Nanobody mutations at the ClpS interface

The target was the ATP-dependent Clp protease adapter protein ClpS from Micrococcaceae.

Target sequence: MSVLTSHDPTAPRAAGPAPGEAVPGGATDTAVLERPREDLALDRPWNVVVWNDPVNLMSYVAYVFRTHFGYSESRAHRLMLEVHERGRSVVATGTREKAELHVGAMHGYGLWATLEQAED

Starting nanobody, numbered sequentially along the chain: QVQLQESGGGLVQAGGSLRLSCAASGRTDDVVQYGWFRQAPGKEREFVAAVLVPNDFTYNADSVKGRFTISRDNAKNTVSLQMNSLKPEDTAVYYCAARERPRDRPSLYQYWGQGTQVTVSS

Predicted structure:
């Protein structure tokens, strides 16, 4: 059962050095494993922005938000109204990689969407 | 480049039915949405119904809700409009249209067929 543990062996450990391989400095194993959480927190999350476009019906936009993101009907409706009334809405936030996947999915569903990094 | 060809129009009495068909050909891989529009003489073109390719979501204009049904046959690369309970005000030229997926900018219906006449007599 070991291969399917919570630590995926394909997790993004770079093709790290072989066990026992000397690294200049040698003392950095802990530093390499300690990804700076502060950098992730200081690198503001990425926004998935959906724009109002003249073709899509409001009910379809809400349907995509509900079915793709798993949002409640009321949350999906509110986000759709923001798109319609304000011209755009930040419909999700996350890491850059996740936000890029969401933006691509929005395009595939026929929605005009962009990626932008959140600001304070 | 996408080419669209409508067929199935004609003359029908009020209360009757017609089925329109639209054959899509060419580079259809990026098409995300097909629609039917109609235009009566002297009036602006109006939306009738649409189907979304990735999830087959459909929606209709309020004026035809419950009477018209859009559907898609991916194997034949066709889009159909079943029109029931036809009324004289449904008389128009009906156009099939296609829209490519948007990305960083909006996309509109870019490709249009030649249209097929539907005439509903009293």
């Amino acid at each position: 059962m070991s291969v399917l543990t919570s630590h995926d062996p394909t997790a993004p450990r770079a093709a790290g050095p072989a066990p026992g391989e000397a690294v200049p400095g040698g003392a950095t194993d802990t530093a390499v494993l300690e990804r700076p959480r502060e950098d992730l927190a200081l690198d503001r999350p990425w926004n998935v922005v959906v724009w109002n476009d003249p073709v899509n019906l409001m009910s379809y936009v809400a349907y995509v938000f509900r079915t793709h993101f798993g949002y409640s009907e009321s949350r999906a409706h509110r986000l759709m109204l923001e798109v319609h009334e304000r011209g755009r809405s930040v419909v999700a936030t996350g890491t850059r990689e996740k936000a890029e996947l969401h933006v691509g999915a929005m395009h595939g569903y026929g929605l005009w969407a962009t990626l932008e990094q959140a600001e304070d | 480049q996408v080419q669209l060809q409508e067929s199935g129009g004609g003359l029908v009495q009020a209360g009757g039915s017609l089925r329109l068909s639209c054959a899509a050909s060419g580079r259809t891989d990026d098409v995300v949405q097909y629609g039917w529009f109609r235009q009566a003489p002297g009036k602006e073109r109006e939306f009738v119904a649409a189907v979304l390719v990735p999830n087959d979501f459909t929606y209709n204009a309020d004026s035809v809700k419950g009477r018209f049904t859009i559907s898609r046959d991916n194997a034949k690369n066709t889009v159909s409009l079943q029109m029931n309970s036809l009324k004289p005000e449904d008389t128009a030229v009906y156009y099939c249209a296609a829209r490519e997926r948007p990305r960083d900018r909006p996309s509109l219906y870019q490709y249009w067929g030649q249209g097929t006449q539907v005439t509903v007599s009293s």

All structures and binding outcomes here were predicted from computed interfaces, and none was measured.

The first variant carried P54E in CDR2, where the binder's Pro54 had rested against target Tyr109. Our model suggested that this greatly hindered recognition of ClpS. No reliable pose emerged. Losing a rigid proline may have unsettled the loop, but the contacts offered no explanation.

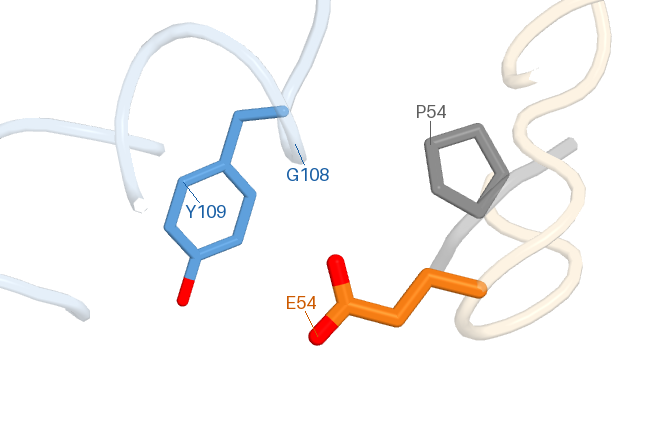
P54E near target Gly108 and Tyr109, with the old side chain in gray, the new one in orange and target residues in blue. Dashes in these pictures mark polar contacts in a single prediction; some don't hold up in repeat predictions, and the text doesn't count them.

Next came R99T and P102Y together in CDR3. The binder's Arg99 had formed a salt bridge with target Asp53, packed against Val55 and hydrogen-bonded to the Gly110 backbone, while its Pro102 lay against target Gly110, Leu111 and Trp112. With this pair, the predicted hold on the target loosened sharply. The complex could not be modelled with confidence. Threonine lacks arginine's reach and charge, and tyrosine may have crowded the proline's site, so either could have been responsible.

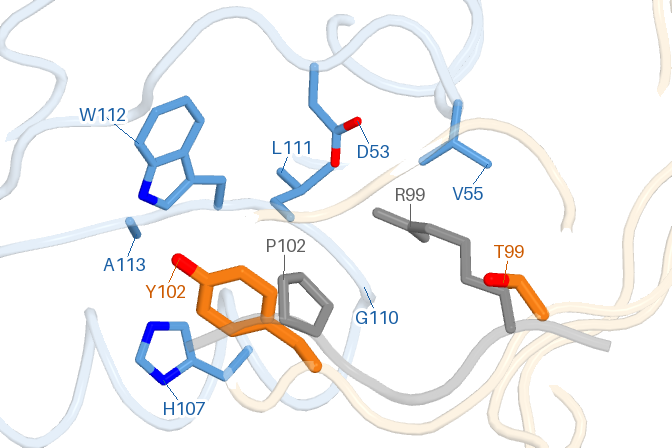
R99T and P102Y with target Asp53, Val55, Gly110, Leu111 and Trp112.

L52N put a small polar residue in CDR2 where the binder's Leu52 had packed against target Tyr60. Relative to the baseline, still the starting design, it was predicted to bind worse. Asn52 kept touching Tyr60, while the binder's Tyr59 traded its hydrogen bond to the target's Val55 backbone for one to Asn56 and also met Tyr60. An amide was likely a poorer partner than leucine for the aromatic ring.

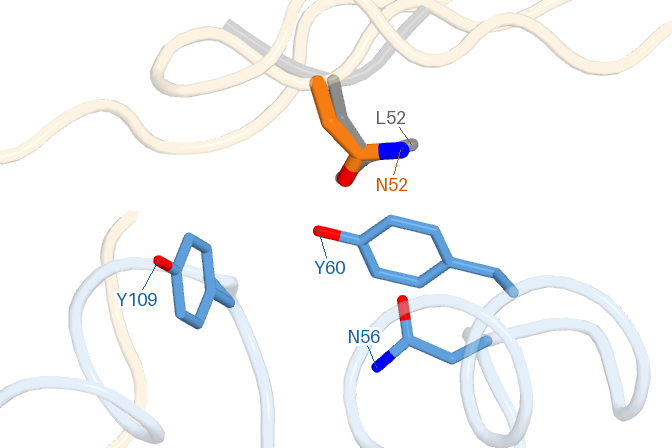
L52N with target Asn56, Tyr60 and Tyr109.

P54E was then combined with R105G in CDR3. The binder's Pro54 had contacted target Tyr109, and its Arg105 had only grazed target Trp112. Our model suggested that the pair enhanced recognition, and it became the baseline.

Glu54 still packed against Tyr109, and Gly105 stayed marginal. The binder's Val32, Pro102 and Pro106 gained contacts with target Gly108, His107 and Asp53, respectively, while its Arg103 and Asp104 lost backbone hydrogen bonds to His107 and Trp112, and Arg103 also lost its packing. Since P54E alone had fared badly, R105G evidently mattered in this combination, perhaps by letting CDR3 settle differently. It was never tried by itself.

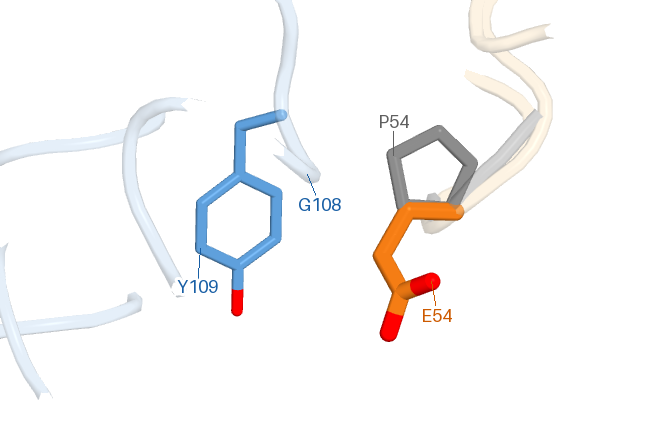
P54E near target Gly108 and Tyr109, with the old binder superimposed on the new pose.

S107Y enlarged the binder's Ser107, a CDR3 residue that had just brushed target Val55. The binder's hold on the target was predicted to loosen greatly. No dependable pose was found. A residue with so little contact may still have sat where the loop had no room for a ring.

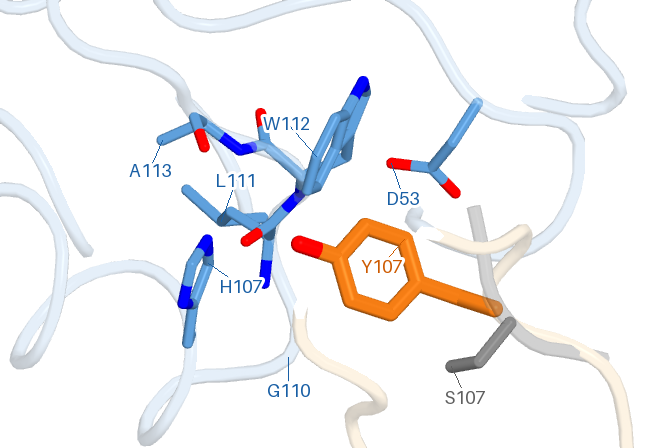
S107Y placed on the earlier pose, near target Asp53, His107 and Trp112.

R99N shortened the binder's Arg99, which in this baseline lay against target Val55 and hydrogen-bonded to the Gly110 backbone. This variant was expected to bind far worse than the baseline. It gave no trustworthy pose, and as a single mutation it showed that position 99 mattered in its own right. Asparagine can donate hydrogen bonds, but presumably lacked the length or charge needed here.

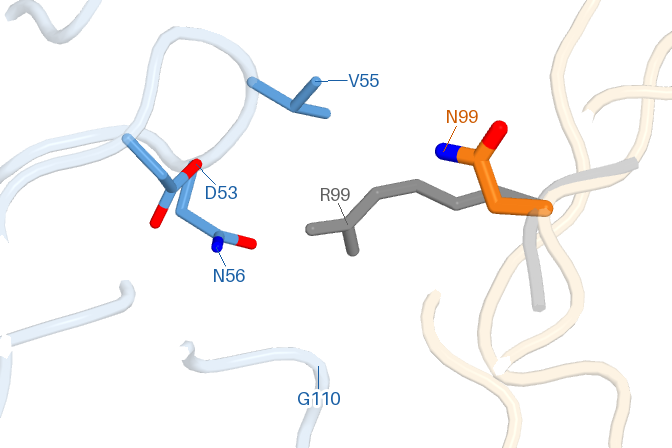
R99N placed on the earlier pose, with target Asp53, Val55, Asn56 and Gly110.

E54D and N55G changed neighbors in CDR2. The binder's Glu54 had packed against target Tyr109, and its Asn55 had hydrogen-bonded to target Tyr60. Our model suggested that together they severely impaired recognition. The binder's placement became uncertain. Aspartate has less reach and glycine has no side chain to make the hydrogen bond, but their effects could not be separated.

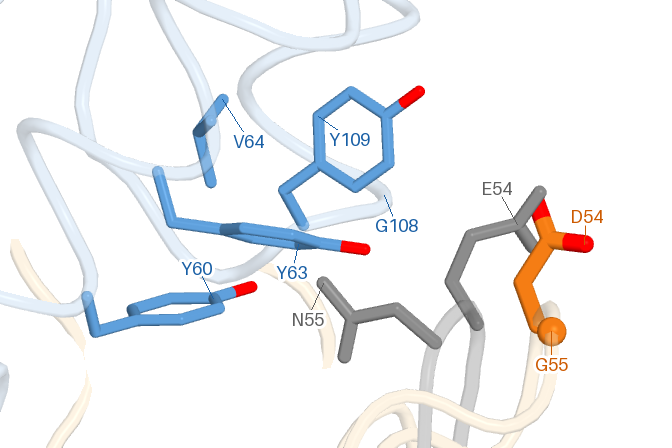
E54D and N55G with target Tyr60, Tyr63 and Tyr109.

D104F put an aromatic ring in CDR3, where the binder's Asp104 now made only glancing contact with target Trp112. With it, the modelled grip weakened greatly. There was no convincing pose, and so no evidence of stacking on the tryptophan. The bulky, hydrophobic side chain may have disturbed the loop.

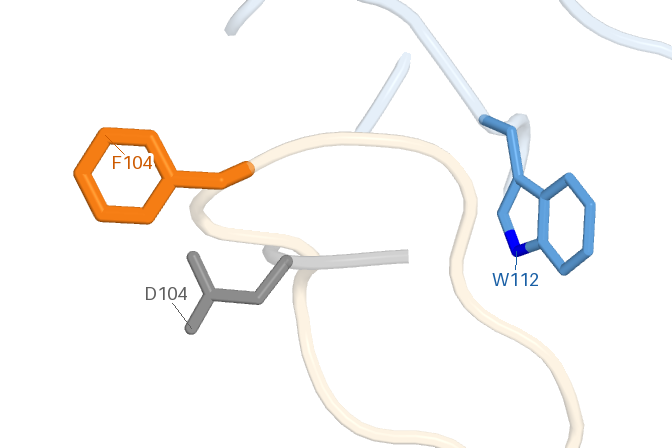
D104F beside target Trp112.

R103Y came together with G105R, which restored the original arginine. The binder's Arg103 had lightly touched target His107 and Trp112, and its Gly105 had skimmed Trp112. Against the baseline, the pair was predicted to bind much worse. The pose moved, and Tyr103 packed against His107 and made a backbone hydrogen bond to it, while the binder's Pro106 lost target Asp53. Arg105 remained peripheral. The result fitted a preference for glycine at 105, although the tyrosine could also have been the cause.

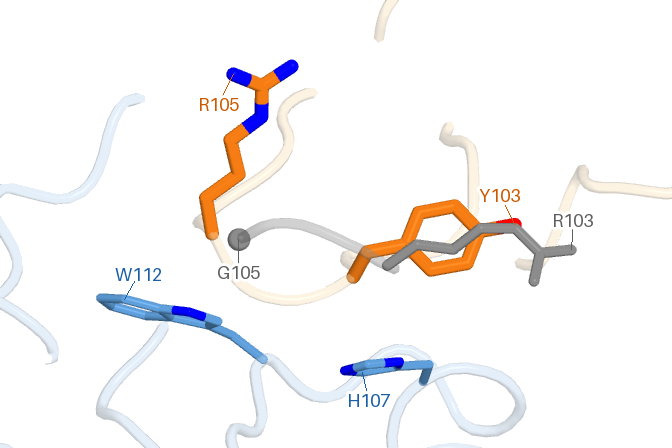
R103Y and G105R near target His107 and Trp112, with the old binder superimposed on the new pose.

G105D changed only the binder's Gly105, at the fringe of target Trp112. Our model suggested a large loss of recognition. No reliable complex was obtained. With both an acidic and a basic residue faring poorly here alongside Glu54, the likeliest reading was that the loop benefited from glycine's small size or backbone freedom.

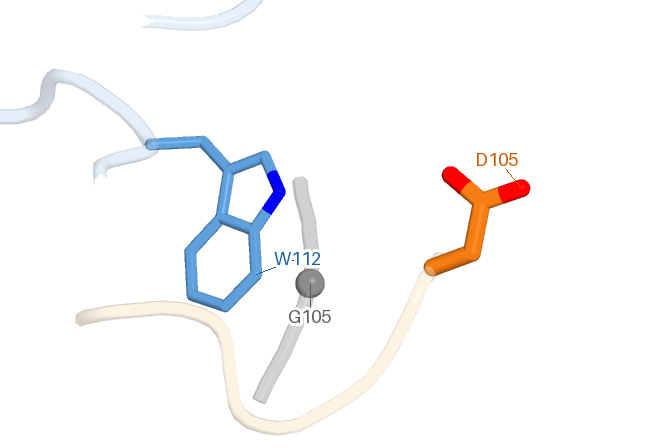
G105D placed on the earlier pose, beside target Trp112.

L52Y replaced the binder's Leu52, which lay against target Tyr60, with an aromatic residue. The predicted hold tightened greatly, and this variant became the baseline. Tyr52 kept the Tyr60 packing and added a hydrogen bond to target Asn56. The binder's Arg99 also gained a hydrogen bond to Asn56, while its Pro102 lost target Leu111. Tyrosine seemed to supply both a broad packing surface and a polar tip at the right distance, a combination neither leucine nor asparagine offered.

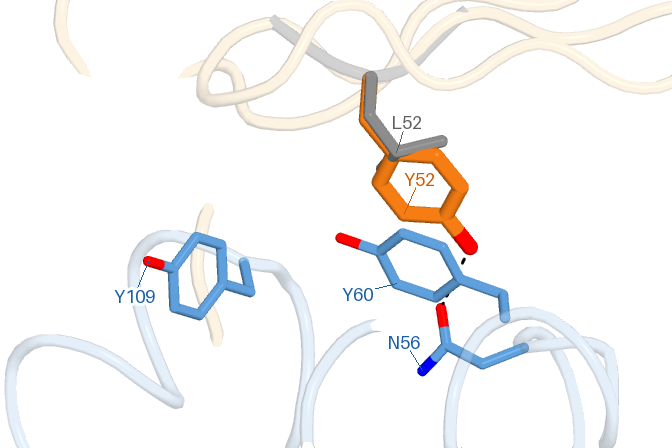
L52Y with target Asn56, Tyr60 and Tyr109, the old binder superimposed on the new pose.

Y52F removed just the hydroxyl from the binder's Tyr52, which had bonded to target Asn56 while the ring met Tyr60. Relative to the new baseline, its computed binding was far weaker. Phe52 still packed against Tyr60, but the hydrogen bond was gone and the pose shifted. The binder's Arg99 regained a salt bridge with target Asp53 and lost its packing against Gly110. This pointed to the hydroxyl as a key part of tyrosine's advantage.

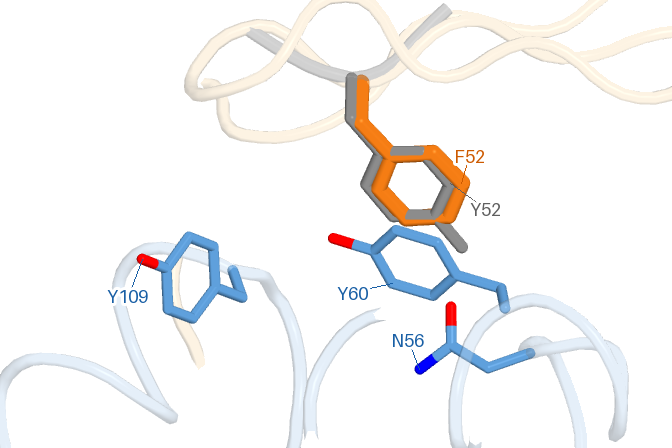
Y52F with target Asn56, Tyr60 and Tyr109.

R101K swapped one basic residue for another in CDR3. The binder's Arg101 had hydrogen-bonded to the backbone of target Gly104 and packed against His107. Our model suggested little effect on recognition, and the baseline kept arginine. In a shifted pose, Lys101 retained the His107 contact without the hydrogen bond, and the binder's Pro102 regained target Leu111. That bond was apparently dispensable, or the new packing offset its loss.

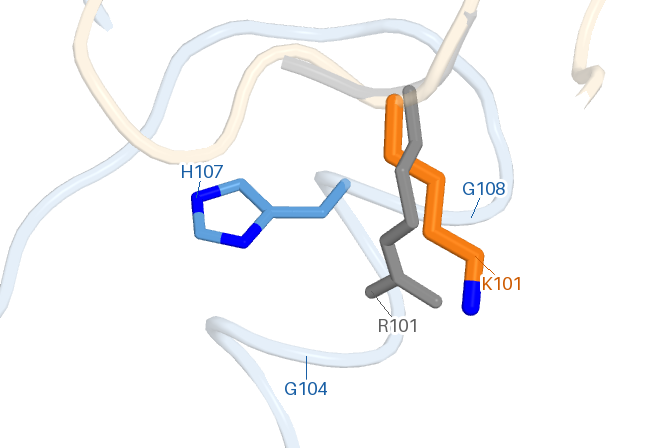
R101K with target Gly104, His107 and Gly108.

N55P in CDR2 was paired with L108R in CDR3. The binder's Asn55 had hydrogen-bonded to target Tyr60, and its Leu108 had packed against target Pro54. With both mutations, the computed hold loosened markedly. The binder moved, and Pro55 lay against target Tyr60, Tyr63 and Tyr109, while Arg108 hardly reached target Val55. The binder's Arg99 again exchanged Gly110 packing for the Asp53 salt bridge, and its Pro102 met target Leu111. The added contacts apparently did not make up for the lost hydrogen bond, the lost leucine packing, or both.

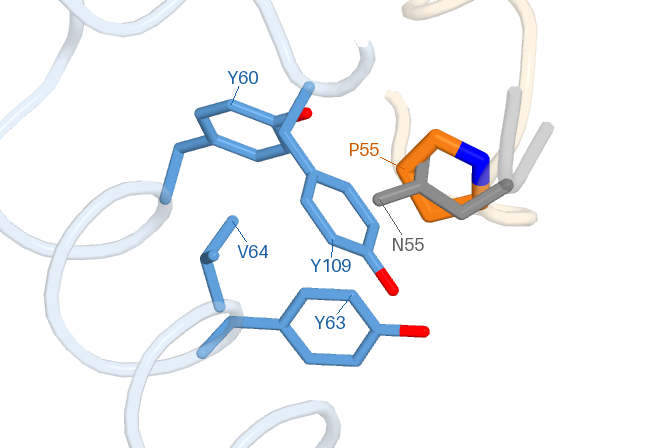
N55P with target Tyr60, Tyr63, Val64 and Tyr109.

D104S removed the charge from the binder's Asp104, at the edge of target Trp112. It was predicted to bind about as well as the baseline and was not carried forward. Ser104 was just as peripheral. Taken with D104F, this suggested that the position needed no negative charge but suited a small polar residue.

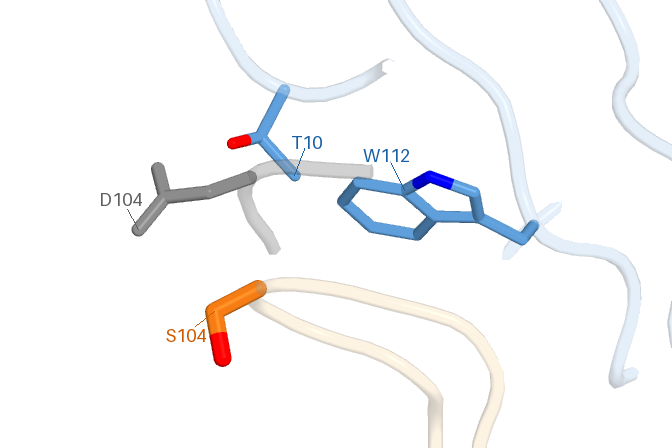
D104S with target Thr10 and Trp112.

F57K replaced the binder's Phe57 in CDR2, which had packed against target Tyr60 and Tyr63. Our model suggested that it strongly hindered recognition. No credible pose remained. A flexible, charged lysine was probably a poor substitute for a flat hydrophobic ring against those tyrosines.

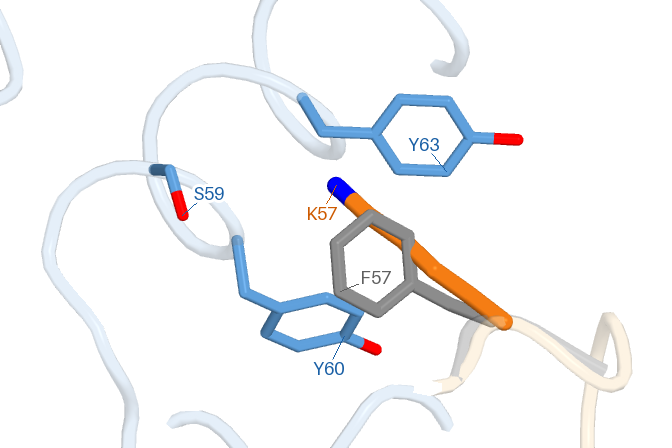
F57K placed on the earlier pose, with target Ser59, Tyr60 and Tyr63.

The best design overall carried L52Y, P54E and R105G. It had a confidently modelled interface and was predicted to bind far better than the starting nanobody.

Final sequence: QVQLQESGGGLVQAGGSLRLSCAASGRTDDVVQYGWFRQAPGKEREFVAAVYVENDFTYNADSVKGRFTISRDNAKNTVSLQMNSLKPEDTAVYYCAARERPRDGPSLYQYWGQGTQVTVSS

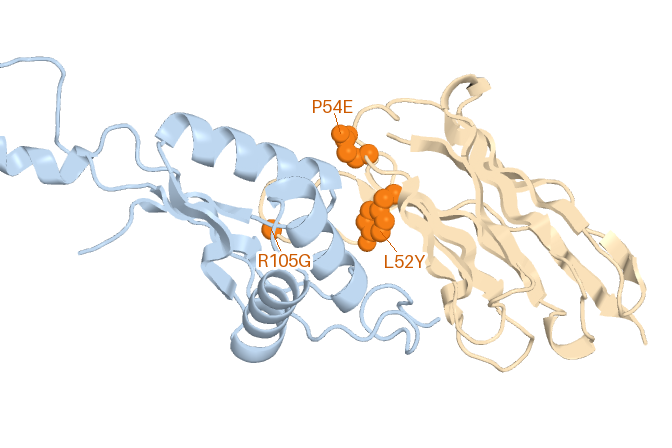
The final complex, with the target in pale blue, the binder in pale orange and side chains that differ from the start as orange spheres.

Against the target's helical tyrosines, the predictions favored aromatic packing with well-placed hydrogen bonds from CDR2. Binder position 52 wanted tyrosine, with its ring on target Tyr60 and its hydroxyl at Asn56, and position 57 preferred phenylalanine to lysine against Tyr60 and Tyr63. The binder's Asn55 looked worth keeping for its bond to Tyr60, although it was only changed in pairs. Its Glu54, against target Tyr109, was favored only when it came with Gly105.

In CDR3, the predictions favored the long Arg99, reaching target Val55, Asn56 and Gly110. The binder's Pro102 and Pro106 lay against target Trp112 and its Leu108 against target Pro54, though none was tested alone. Binder position 101 accepted arginine or lysine, 104 accepted aspartate or serine, and 105 did best as glycine. The changes to avoid were shortening Arg99, dropping the Tyr52 hydroxyl and putting aromatic bulk at binder positions 104 or 107. An extra contact, even a salt bridge to target Asp53, was no guarantee of better predicted binding.